Designing a minibinder against PilT

The target is the bacterial twitching motility protein PilT.

Target sequence: MSGLTYDTGALIAAEANDRLLWSLHSAALTHGIVPTVPAGVLGEVWRGGPQHNLSRALKGCRIEPLVESRARAIGVLAASSGLDDTVDLAVTEGALRRGDAVVTSNRSDIELAAGGQRIVIHDV

Starting binder: MTLREFFEGFPESDYEKLKSSFRFLEEISREMALSVYDYMLEHEEEIPEEIREFVRERRRKLRR

The predicted pose of the binder on its target:
């Protein structure tokens, strides 16, 4: 069983009350999957509220802080992939390390960051 | 939300997205996908025929 990492597009879909995103999110929580949200992704979507649907979705997620060890791992992935978007790299690095599938609206950037490594992606 | 309520506001133009979501669910957890499919078929009168047929086929294949 794979875990889930949410990219910015997943959280935007959650705030927009997207039925498919919410069905996935609810199914994941029911089966004991706690999706991971890298802190940088949170920074891309949070604007101080009210963002009721986003707030509700985040209650079921784990926020992964960008501590030094993660930042160094992200830098290594940047060097190997040629990508320099820290948020996309954080999503990809964390998903590869945890064996997560990624929920994103930007599949191509996640695939580029993975640099040929296999990663399961759900397009939102 | 019931399956009837879900599909009442769910346009046919999005059925392929829904099928993709089910196939993704299969990829991350066979057991999770089967659990969802079992639930849906227990309430099959609440879902559109096209989705019902898809779910039956997927469940059958996953049980192999």
């Amino acid at each position: 069983m794979s875990g889930l990492t949410y990219d910015t597009g997943a959280l935007i879909a959650a705030e927009a009350n997207d039925r498919l995103l919410w069905s996935l999110h609810s199914a994941a929580l029911t089966h004991g999957i706690v999706p991971t949200v890298p802190a940088g992704v949170l920074g891309e979507v949070w604007r101080g509220g009210p963002q009721h649907n986003l707030s509700r979705a985040l209650k079921g997620c784990r926020i992964e802080p960008l501590v030094e060890s993660r930042a160094r791992a992200i830098g290594v992935l940047a060097a190997s992939s040629g990508l320099d978007d820290t948020v996309d790299l954080a999503v990809t690095e964390g998903a590869l390390r945890r064996g997560d599938a990624v929920v994103t609206s930007n599949r191509s950037d996640i695939e580029l960051a993975a640099g040929g490594q296999r990663i399961v992606i759900h397009d939102v | 939300m019931t399956l009837r309520e879900f599909f009442e506001g769910f346009p046919e133009s999005d059925y392929e997205k829904l099928k993709s979501s089910f196939r993704f669910l299969e990829e991350i957890s066979r057991e999770m996908a089967l659990s969802v499919y079992d639930y849906m078929l227990e309430h099959e009168e609440e879902i559109p025929e096209e989705i019902r047929e898809f779910v039956r086929e997927r469940r059958r294949k996953l049980r192999r």

All structures and binding effects described here are computed predictions, not experimental measurements.

Candidate 1. Q: The starting binder is the first baseline. Its F6 packs against target R19 and forms a backbone hydrogen bond with it, while its S35 hydrogen-bonds to target H31. What does F6Y+S35N do? A: The modelled interaction gets much weaker, and no reliable bound arrangement emerges. The added hydroxyl or the longer amide may fit poorly, but the two mutations cannot be judged separately.

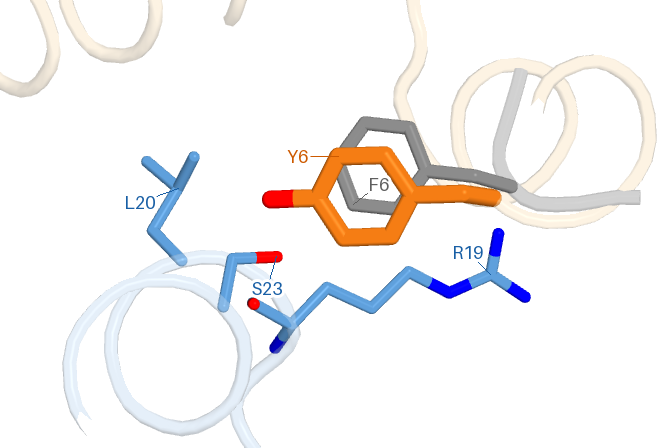
F6Y near target R19, L20 and S23, overlaid on the baseline pose, with the old side chain gray, the new one orange and target residues blue. Throughout, dashed lines are the polar contacts of just the one model drawn; a bond that most other predictions lack is treated as absent in the text.

Candidate 2. Q: Binder F6 rests on target R19, and binder M32 on target A27 and H31. How does F6M+M32Q fare? A: The predicted effect is strongly negative, leaving the binder's placement uncertain. Glutamine puts a polar amide where methionine offered nonpolar packing, a plausible cost, though the change at position 6 may also matter.

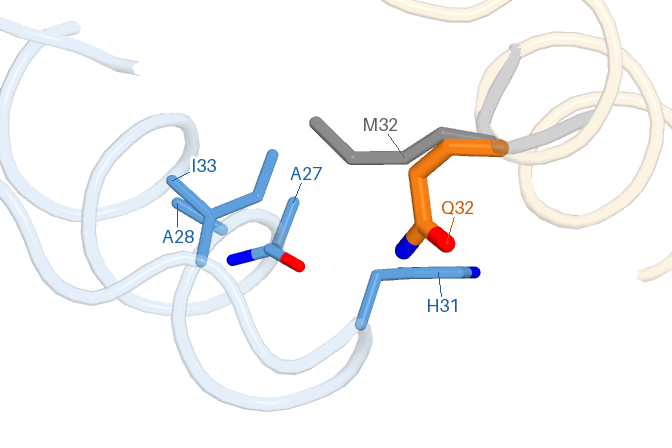
M32Q overlaid on the baseline pose, beside target A27, A28, H31 and I33.

Candidate 3. Q: Neither S20 in the binder's second helix nor Y39 in its third makes steady contact with the target. What comes of S20K+Y39K? A: The modelled interaction gets stronger, and this candidate becomes the baseline. Neither lysine settles against the target, so contacts do not explain the gain. Lysine suits exposed helical positions, and one or both may help the binder's own fold.

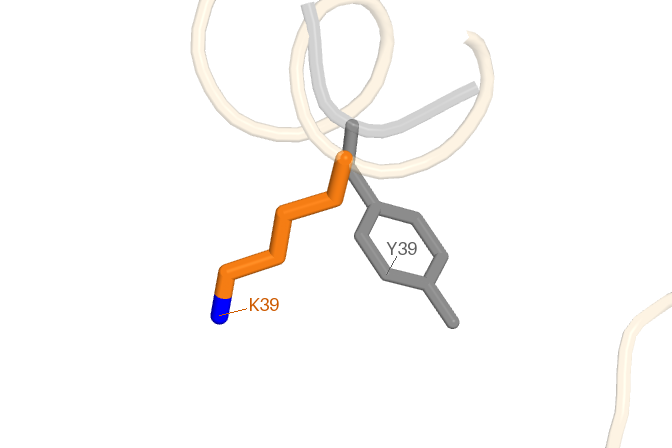
Y39K, with no target residue near enough to draw.

Candidate 4. Q: Binder F10 sits in a loop and packs against target L20. What happens with F10N? A: The predicted effect is strongly negative. N10 only grazes target R19. Binder M1 now meets target R19 and binder F6 meets target L20, but the hydrogen bond from binder S35 to target H31 disappears. A small polar amide is probably a poor partner for the leucine.

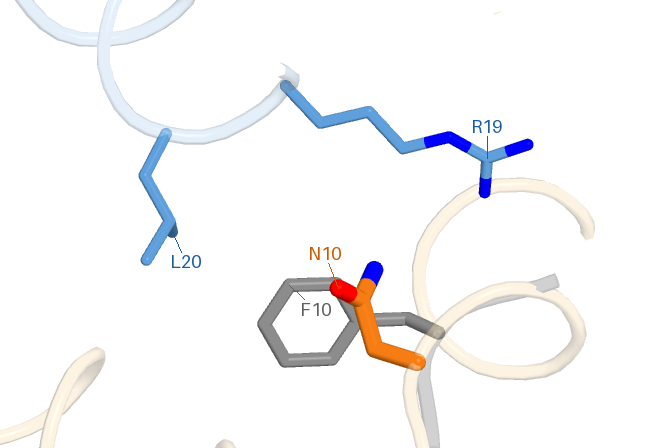
F10N with target R19 and L20.

Candidate 5. Q: Binder S29, in the loop after the second helix, touches target M1. How does the design respond to S29M? A: Its modelled interaction gets much weaker. M29 reaches both M1 and H31 of the target, while binder S35 loses its hydrogen bond to H31. The longer side chain may intrude on that pairing, so extra contact need not be useful contact.

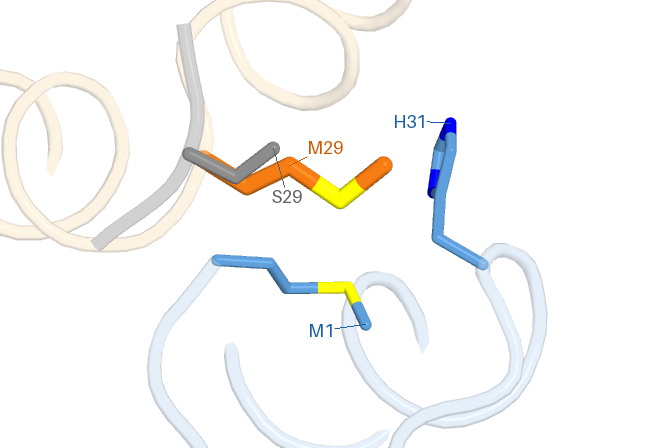
S29M with target M1 and H31.

Candidate 6. Q: The baseline still has F10 against target L20. What is the effect of F10L? A: The predicted effect is positive, and the mutation joins the baseline. L10 packs against both R19 and L20 of the target. Binder F6 gives up its backbone hydrogen bond to target R19 but gains contact with target S23, and binder S21 gains a hydrogen bond to target H122. Leucine keeps the nonpolar character that asparagine lacks, and may seat more easily than a ring.

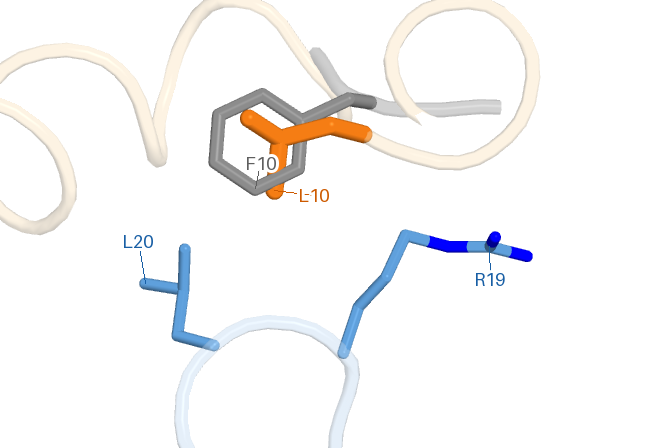
F10L with target R19 and L20.

Candidate 7. Q: Binder L10 lies against target R19 and L20, and binder M32 now against target A27, H31 and I33. Where does L10Y+M32F lead? A: To a much weaker modelled interaction, with no dependable pose. Both mutations put rigid rings in place of more adaptable side chains, and either may spoil the fit.

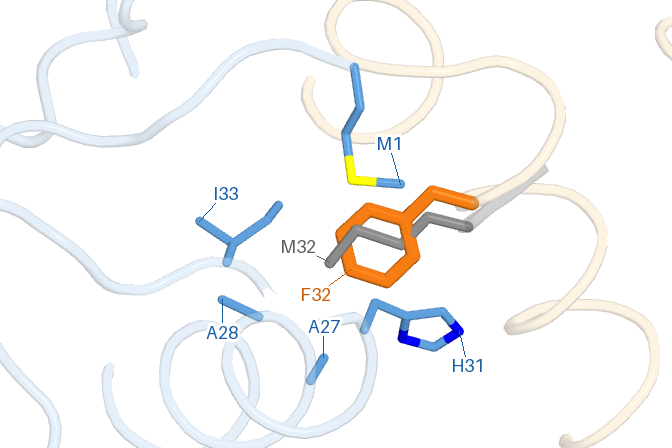
M32F among target M1, A27, A28, H31 and I33.

Candidate 8. Q: Binder F6 packs against target R19 and S23, and binder K17 against target L20. What does F6L+K17R bring? A: The predicted effect is about neutral, and the baseline stays. L6 packs on target R19 and forms a backbone hydrogen bond with it, while R17 keeps the contact with target L20 and adds a salt bridge to target D18. Binder M1 and E5 also pick up contacts. However, binder G9 loses its backbone hydrogen bond to target R19, binder L10 leaves target L20, and binder E27 loses its salt bridge to target R118. Gains and losses appear to cancel.

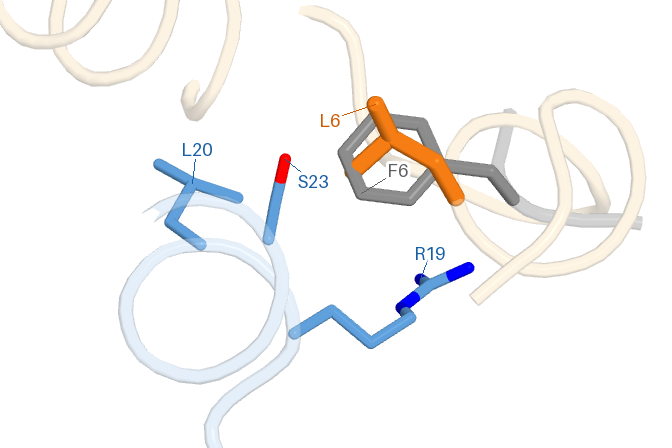
F6L with target R19, L20 and S23.

Candidate 9. Q: With binder F6 on target R19 and S23, and binder L18 on target L20, what follows from F6D+L18K? A: The modelled interaction becomes far weaker, and no trustworthy complex forms. Aspartate could in principle pair with the target's arginine, but both mutations replace hydrophobic side chains with charged ones. Lost packing is a likely cause, at either position or both.

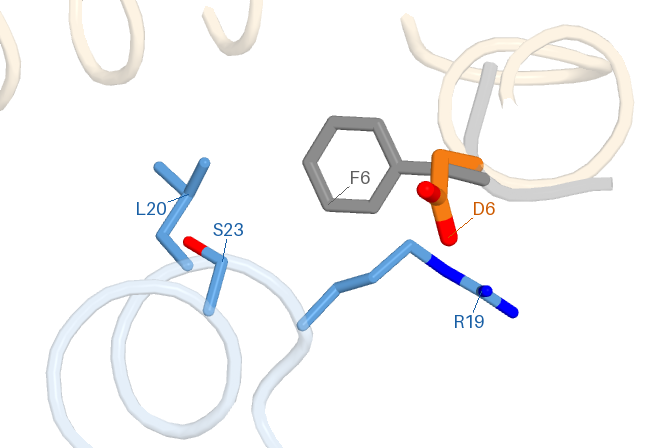
F6D overlaid on the baseline pose, near target R19, L20 and S23.

Candidate 10. Q: Binder F24 nestles among target L4, L24, A101, V120, I121 and H122. Binder I28 packs against target S2, and their backbones share a hydrogen bond. How does F24E+I28N turn out? A: The predicted effect is strongly negative, with no well-defined binding position. Burying a carboxylate in this largely hydrophobic pocket should be costly, although I28N may contribute too.

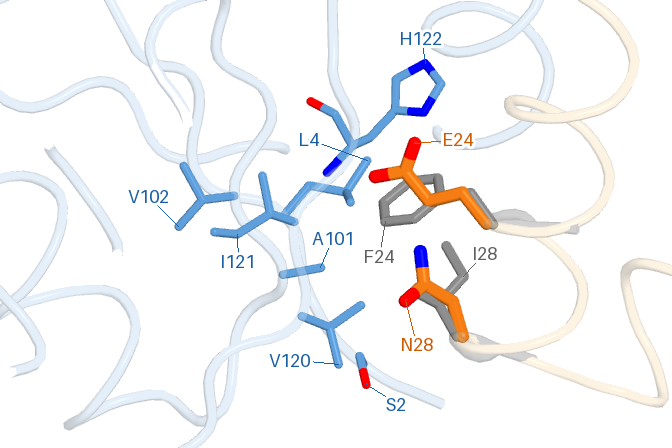
F24E+I28N overlaid on the baseline pose, with target S2, L4, A101, V120, I121 and H122.

Candidate 11. Q: Binder L18 touches target L20, and binder S21 hydrogen-bonds to target H122. What about L18M+S21Y? A: The modelled interaction gets weaker. M18 still touches target L20. Y21 spreads across target L20, S23, L24 and H122, and hydrogen-bonds to the L24 backbone instead of H122. Binder F6 regains its backbone bond to target R19 but leaves target S23, binder L10 leaves target L20, and binder I28 shifts its packing from target S2 to L4. The ring may push its neighbours out of place, though L18M could share responsibility.

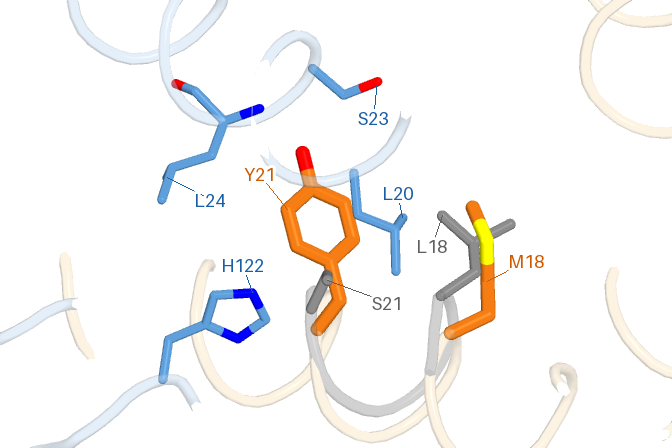
L18M+S21Y with target L20, S23, L24 and H122.

Candidate 12. Q: Binder E5 only brushes target R19, and binder D14 only brushes target L20. What results from E5D+D14Y? A: A strongly negative predicted effect. D5 still skims target R19, and Y14 has no lasting target contact. Backbone hydrogen bonding to R19 moves from binder G9 to binder F6 and E8, while F6 leaves target S23 and binder L10 leaves target L20. The first helix may have shifted, but the mutated residues' own contacts do not explain so large a loss.

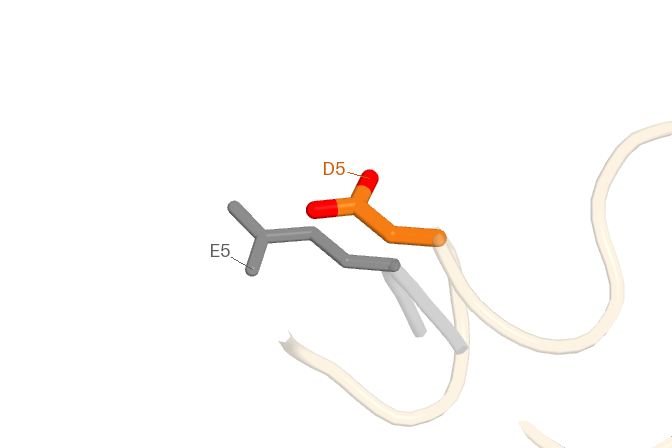
E5D, with no target residue within drawing range.

Candidate 13. Q: Binder S35, in the third helix, both packs against and hydrogen-bonds to target H31. What does S35V change? A: The modelled interaction gets much weaker. V35 hardly reaches H31, and binder F6 loses contact with target S23. Valine has no hydroxyl to offer the histidine, and this single mutation suggests that the small polar serine matters.

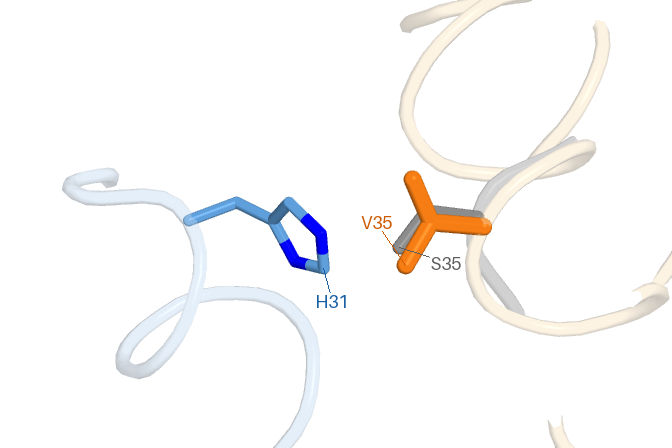
S35V beside target H31.

Candidate 14. Q: Binder L25, in the second helix, makes only glancing contact with target L24. How does L25E perform? A: The predicted effect is strongly negative, and the binder finds no convincing pose. So little target contact cannot account for this. L25 may support the binder's own core, or a charge may be unwelcome so near the target's hydrophobic surface.

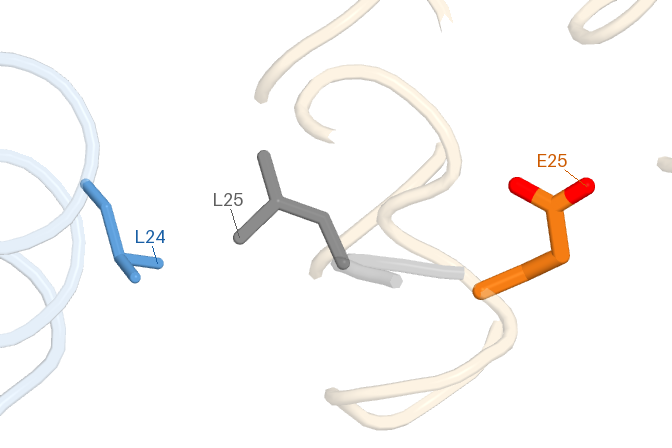
L25E overlaid on the baseline pose, near target L24.

Candidate 15. Q: Binder F24 occupies the pocket lined by target L4, L24, A101, V120, I121 and H122. What does F24Y do there? A: The modelled interaction gets far weaker, with no reliable docking. Only a hydroxyl has been added, so the pocket probably lacks either room or a partner for it. That reading also fits the loss with glutamate in candidate 10.

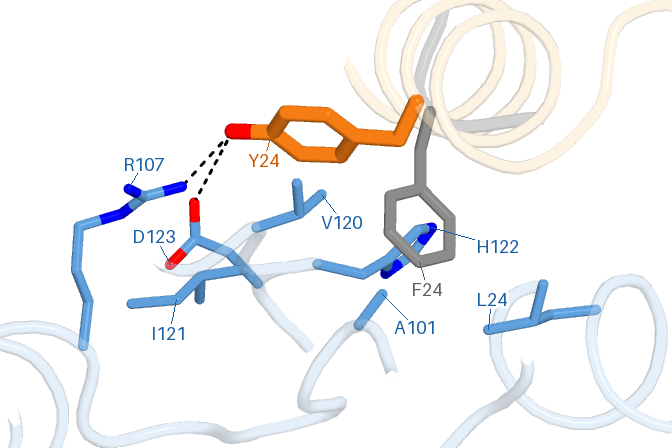
F24Y with target L24, A101, R107, V120, I121, H122 and D123.

Candidate 16. Q: Binder G9 forms a backbone hydrogen bond to target R19, and binder M32 packs against target A27, H31 and I33. What is the outcome of G9Y+M32W? A: The predicted effect is strongly negative. Y9 packs on target R19 in place of the hydrogen bond, and W32 adds target A28 to the methionine's contacts. Meanwhile, the hydrogen bonds from binder I28 to target S2 and from binder S35 to target H31 both vanish. Added bulk at either site may prise the surfaces apart.

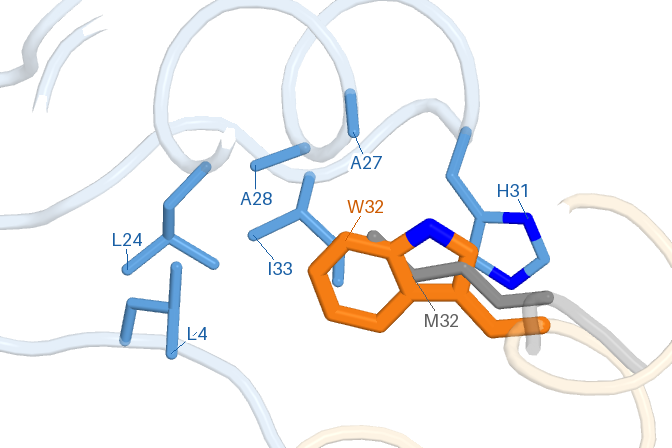
M32W among target L4, L24, A27, A28, H31 and I33.

The best design overall is candidate 6, which carries F10L+S20K+Y39K. Its modelled interaction is much stronger than that of the starting binder, and its interface is predicted with confidence.

Final binder: MTLREFFEGLPESDYEKLKKSFRFLEEISREMALSVYDKMLEHEEEIPEEIREFVRERRRKLRR

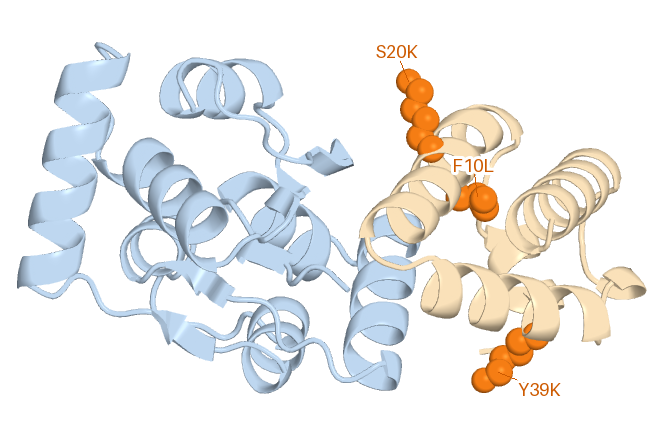
The final complex, with the target pale blue, the binder pale orange and the side chains that differ from the start as orange spheres.

What does PilT want from a binder? The predictions favor phenylalanine at binder position 24, filling the pocket around target L4, L24, A101 and V120 to H122, where even an added hydroxyl is costly. Around target R19 and L20 they favor nonpolar packing from binder F6, L10 and L18, supported by K17 and the backbone of G9. At position 10, leucine does better than phenylalanine, and asparagine much worse.

Near target H31, the predictions favor a small hydrogen-bonding serine at binder position 35 and a short side chain at 29. Methionine is the safest choice at 32, though its replacements are only tested alongside other mutations. The favored design also keeps binder S21 bonded to target H122, binder E27 paired with target R118, and the backbone of binder I28 bonded to that of target S2.

Away from the main contacts, the predictions favor the pair of lysines at binder positions 20 and 39, and retaining L25. They argue against polar or charged groups at the hydrophobic contacts, and against bulk that adds packing at the expense of existing hydrogen bonds.